The starting design is an antibody Fv that rests against helices of a stress responsive A/B barrel domain protein from Pseudomonadota, mostly through its light chain. All structures and effects on binding here are a prediction model's estimates, not measurements.

Target: MIEHCVFIRFQDDVVPEKCLQLVQAFEDLQGQMDGLVSISAGHNTPFEAKSHGFEYGFIARFTSNKALLAYQADPRHQVLGAALVAHAQGGLDGIFVFDLAHS

Starting design: VH: EVQLQQSGPELVKPGASVKMSCKASGYTFTDYNMHWVKQKPGQGLEWIGYIDPKNGDTKYNEKFKGKATLTSDKSSSTAYMELSSLASEDSAVYYCARDLENSAFAYWGQGTLVTVSA VL: NIMMTQSPSSLAVSAGEKVTMSCKSSQSSGLKRAISLVLAWYQQKPGQSPKLLIYWLDDRASGVPDRFTGSGSGTDFTLTISSVQAEDLAVYYCHQYYYDNTFGGGTKLEIK

Numbering is sequential along each chain. Binder residues are marked VH or VL, and unmarked residues are the target's.

In CDR-L1, VL Arg33 forms a salt bridge with Glu27, VL Leu37 meets Leu22, and VL Val38 meets Val79. VL Trp56 covers Val79, Ala82, Ala83 and His87, while VL Asp58 and VL Asp59 pair with Lys18. VL Tyr98 lies against Arg76 and Leu80, and VH Asn102 against Gln78. Each round alters the template, meaning the best design so far.

## Round 1

What does VL Leu31Tyr + Arg33Leu + Tyr97Ile do?

Result: The predicted effect is negative, and the template stays. Leucine at VL 33 keeps the backbone hydrogen bond to Asp28 but cannot pair with Glu27. That lost salt bridge may outweigh the closer contact of VL Ile97 with Val79.

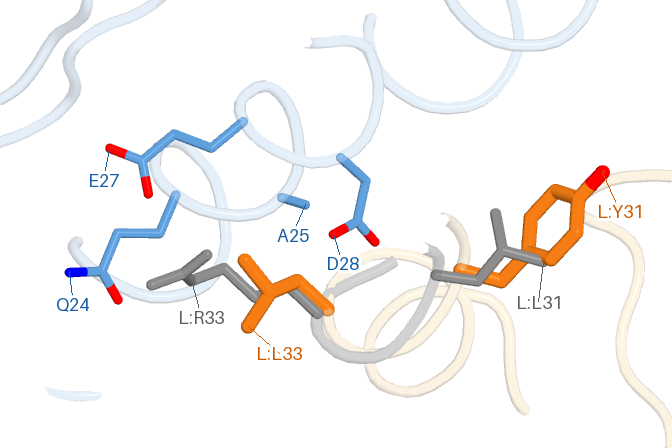
VL Arg33Leu and Leu31Tyr near Gln24, Ala25, Glu27 and Asp28, with old side chains gray, new ones orange and target residues blue. In every panel, a dashed line is a polar contact in that particular model; the discussion ignores those that don't recur across predictions.

## Round 2

How does VL Leu37Tyr + Val38Pro + Asp58Glu fare?

Result: The modelled interface deteriorates sharply. No reliable pose emerges, so contacts cannot explain why. Tyrosine may crowd the space by Leu22, or proline may distort the loop.

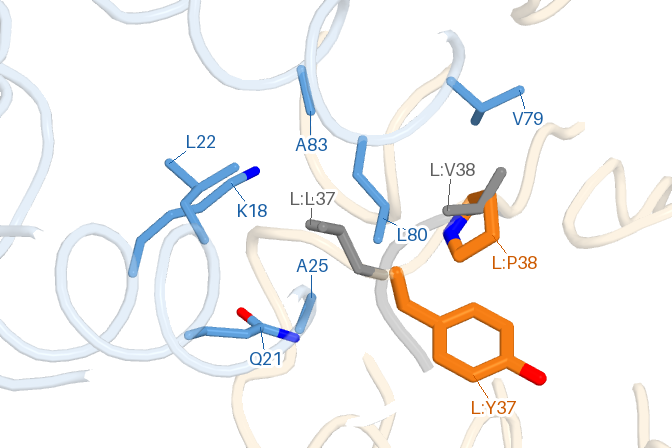
VL Leu37Tyr and Val38Pro, laid onto the template's pose, near Leu22, Val79 and Leu80.

## Round 3

What follows from VH Asn102Leu + VL Lys32Glu + VL Tyr98Phe?

Result: The modelled interaction gets stronger, and this becomes the template. Asp28 gains a backbone hydrogen bond from VL Glu32, a salt bridge from VL Arg33 and packing from VL Leu31. The other two replacements keep their partners with less polar side chains. A better-seated CDR-L1 may explain the gain, though no replacement is tested alone.

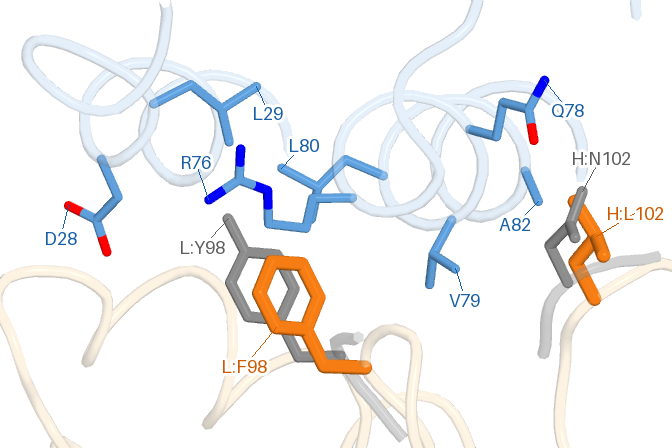
VL Tyr98Phe and VH Asn102Leu near Arg76, Gln78 and Leu80.

## Round 4

What about VH Leu102Ile + VL Gly30Leu + VL Leu31Ile?

Result: The predicted effect is about neutral, so the template stands. VH Ile102 adds contact with Val79, while VL Ile31 gives up Gln32, and these shifts may cancel.

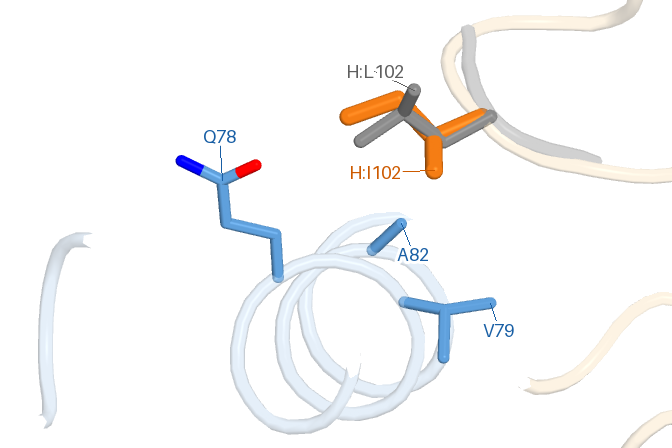
VH Leu102Ile beside Gln78, Val79 and Ala82.

## Round 5

What happens with VL Ser29Arg + Val38Ala?

Result: The modelled interface improves, and both replacements are kept. Each actually loosens its own contact: VL 29 loses a backbone hydrogen bond to Gln32, and VL Ala38 only grazes Val79. However, VL Phe98 now reaches Val79, so the smaller alanine may let a neighbour settle closer.

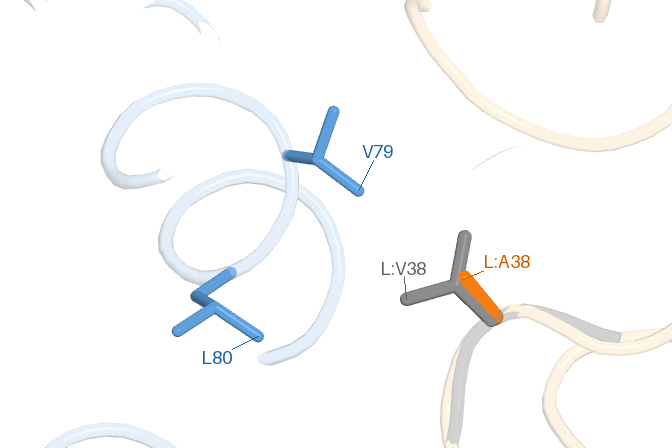
VL Val38Ala beside Val79 and Leu80.

## Round 6

How does the template respond to VL Leu31His + Leu57Thr?

Result: The modelled interaction gets weaker, and the pair is dropped. VL His31 only brushes Asp28 and Gln32, where leucine sat closely, and VL Thr57 loses a faint contact with Gln21. VL Ala34 also stops packing against Asp28 and Leu80, suggesting a shifted loop.

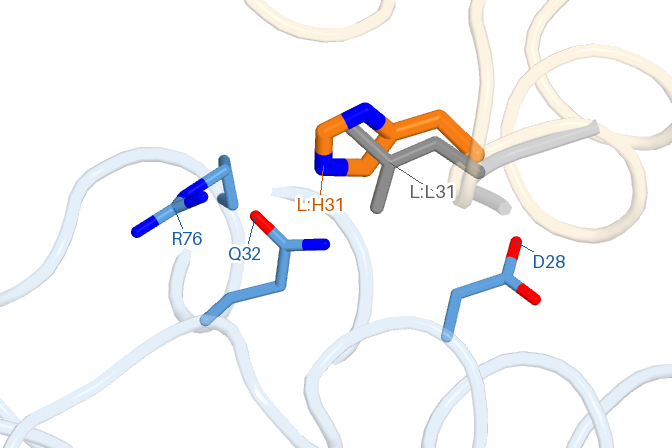
VL Leu31His near Asp28, Gln32 and Arg76.

## Round 7

What comes of VL Leu31Trp + Arg33His + Phe98Tyr?

Result: The predicted effect is strongly negative. VL His33 hydrogen-bonds to Asp28, but the salt bridges to Glu27 and Asp28 vanish, a likely cost of trading arginine for a mostly neutral ring. VL Trp31 makes only glancing contact, while VL Tyr98 keeps the same partners.

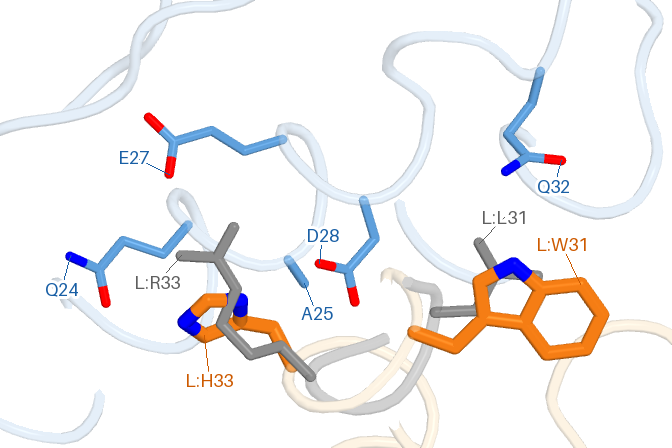
VL Arg33His and Leu31Trp near Glu27, Asp28 and Gln32.

## Round 8

What is the effect of VH Leu102Phe + VL Asp58Ser?

Result: The modelled interaction is essentially unchanged, and neither replacement is kept. VH Phe102 trades Ala82 for Val79, while VL Ser58 holds Lys18 by a hydrogen bond in place of a salt bridge. Both may be minor, or one may offset the other.

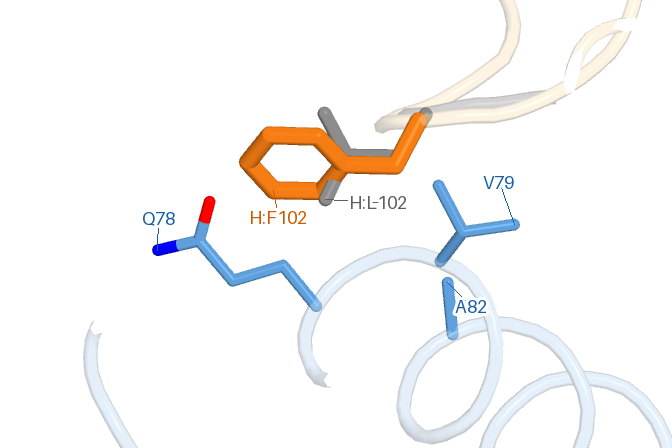
VH Leu102Phe beside Gln78, Val79 and Ala82.

## Round 9

Where does VL Leu31Gly + Phe98Trp lead?

Result: The modelled interface holds about level, leaving the template in place. VL Trp98 keeps the aromatic packing and adds a hydrogen bond to the backbone of Arg76. This may compensate for the packing that VL Gly31 gives up at Asp28 and Gln32.

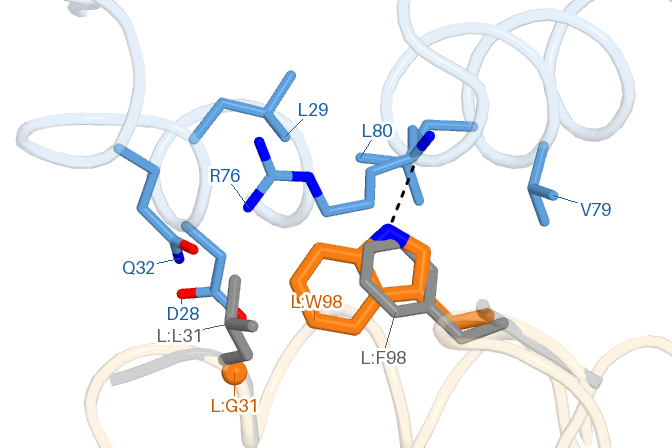
VL Phe98Trp and Leu31Gly near Asp28, Gln32, Arg76 and Leu80.

## Round 10

How does VL Arg33Tyr + Ser36Tyr + Ala38Gly compare?

Result: The modelled interaction gets much weaker. VL Tyr33 lies along Gln24, Ala25 and Asp28 but offers the acidic pair no charge. VL Tyr36 still only skims Gln21 despite its bulk, and VL Gly38 loses touch with Val79. The missing salt bridges are a plausible part of the cost.

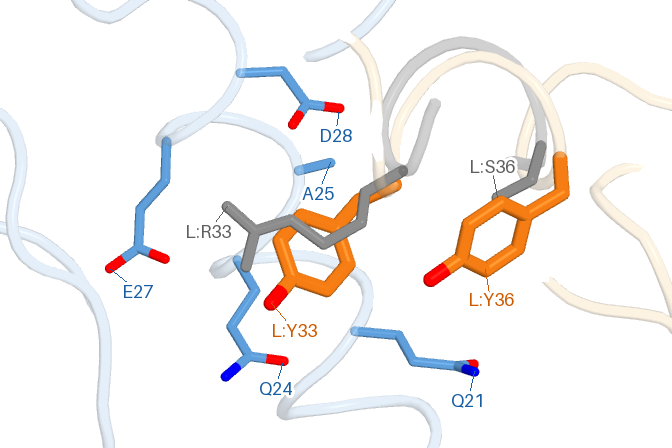
VL Arg33Tyr and Ser36Tyr near Gln21, Glu27 and Asp28.

## Round 11

What does VL Leu31Phe + Arg33Tyr bring?

Result: The modelled interface deteriorates. VL Phe31 keeps leucine's partners and adds Arg76, yet both salt bridges at VL 33 disappear, as does the contact of VL Ala34 with Leu80. Extra packing seems a poor substitute for charge pairing here.

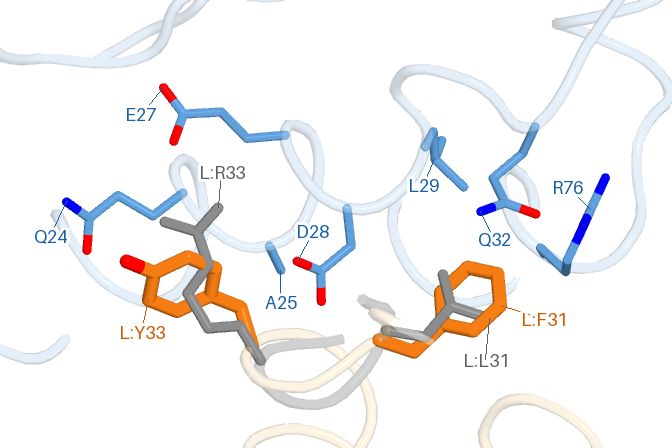
VL Arg33Tyr and Leu31Phe near Glu27, Asp28, Gln32 and Arg76.

## Round 12

What happens with VH Asp57Asn + VL Leu37Val?

Result: The predicted effect is positive, giving a new template. The shorter, branched VL Val37 touches Leu80 as well as Leu22, and VL Trp56 extends to Ala86, although VL Asp59 loses its salt bridge with Lys18. A snugger hydrophobic fit may be responsible. VH 57 has no stable target contact either way, but an indirect contribution remains possible.

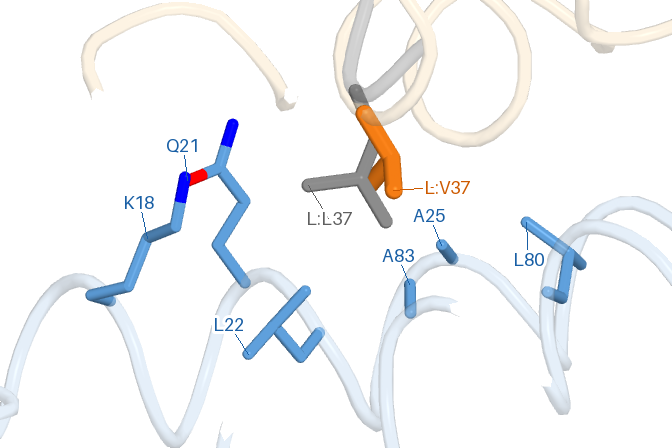
VL Leu37Val among Leu22, Ala25, Leu80 and Ala83.

## Round 13

How does VL Gly30Lys + Phe98Asp turn out?

Result: The modelled interface deteriorates badly. VL Asp98 cannot reproduce the ring's packing against Arg76 and Leu80, and forms no salt bridge with that arginine. A short, charged group probably suits this largely nonpolar patch poorly. VL Lys30 remains marginal, as glycine was.

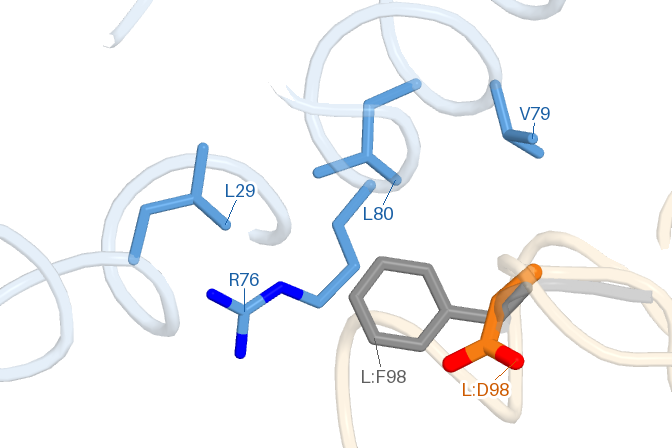
VL Phe98Asp near Leu29, Arg76, Val79 and Leu80.

## Round 14

What about VH Leu102Phe + VL Ser36Ala + VL Leu39Ile?

Result: The modelled interaction gets stronger, and all three enter the template. VH Phe102 again keeps Gln78 and trades Ala82 for Val79. VL Ala36 only brushes Gln21, and VL Ile39 has no lasting target contact. Since the same phenylalanine belonged to a neutral pair in round 8, the contacts leave the credit unsettled.

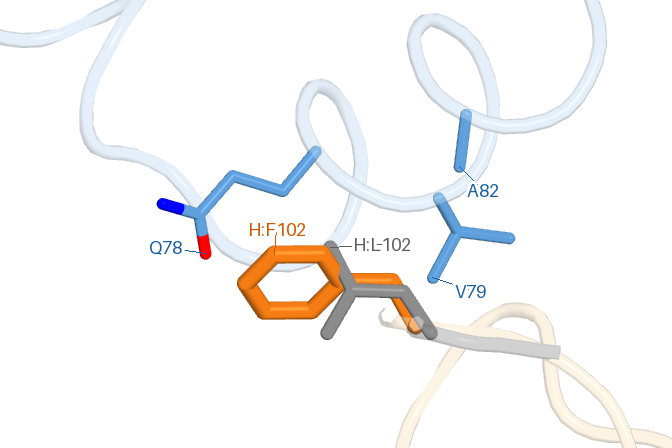
VH Leu102Phe with Gln78, Val79 and Ala82.

## Round 15

What follows from VH Phe102Asn + VH Ser103Val + VL Val37Leu?

Result: The predicted effect is negative, so the template stays. VH Asn102 lets go of Gln78 and Val79, and VH Val103 adds no contact. VL Leu37 keeps Leu22 but exchanges Leu80 for Gln21 and Ala25. The lost packing appears to outweigh the restored salt bridge between VL Asp59 and Lys18.

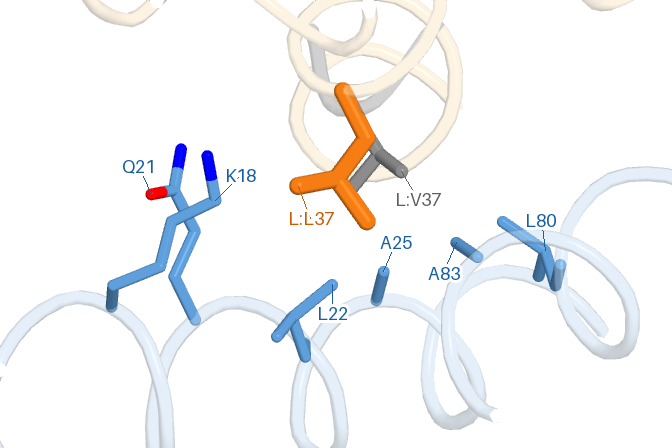
VL Val37Leu near Gln21, Leu22, Ala25 and Leu80.

## What does this target want from a binder?

The best design comes from round 14, with a confidently modelled interface and a predicted interaction far stronger than at the start. It carries VH Asp57Asn + Asn102Phe and VL Ser29Arg + Lys32Glu + Ser36Ala + Leu37Val + Val38Ala + Leu39Ile + Tyr98Phe.

Final design: VH: EVQLQQSGPELVKPGASVKMSCKASGYTFTDYNMHWVKQKPGQGLEWIGYIDPKNGNTKYNEKFKGKATLTSDKSSSTAYMELSSLASEDSAVYYCARDLEFSAFAYWGQGTLVTVSA VL: NIMMTQSPSSLAVSAGEKVTMSCKSSQSRGLERAIAVAIAWYQQKPGQSPKLLIYWLDDRASGVPDRFTGSGSGTDFTLTISSVQAEDLAVYYCHQYFYDNTFGGGTKLEIK

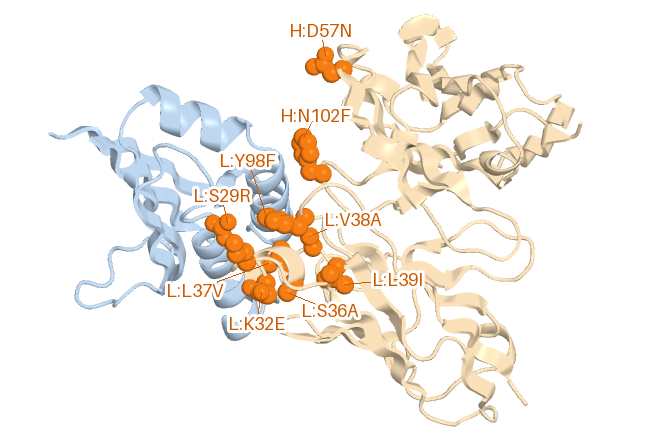
The final complex, with the target pale blue, the binder pale orange and side chains that differ from the start as orange spheres.

Because replacements come in groups, preferences at single positions are inferences. The predictions favor arginine at VL 33, facing Glu27 and Asp28, with backbone hydrogen bonds from VL 32 to 34 also holding Asp28. Against the nonpolar surface of Leu22, Val79 and Leu80, they favor compact residues, valine at VL 37 and alanine at VL 38, plus an aromatic ring at VL 98. VH 102 does well with a sizeable hydrophobic side chain beside Gln78. VL Trp56 supplies broad packing, though it is never varied, and VL Asp58 and VL Asp59 engage Lys18 and His87 respectively.

The predictions disfavor removing the charge at VL 33, placing aspartate at VL 98, and combining tyrosine at VL 37 with proline at VL 38. Designs that pull VL Ala34 away from Leu80 also consistently fare worse in the models.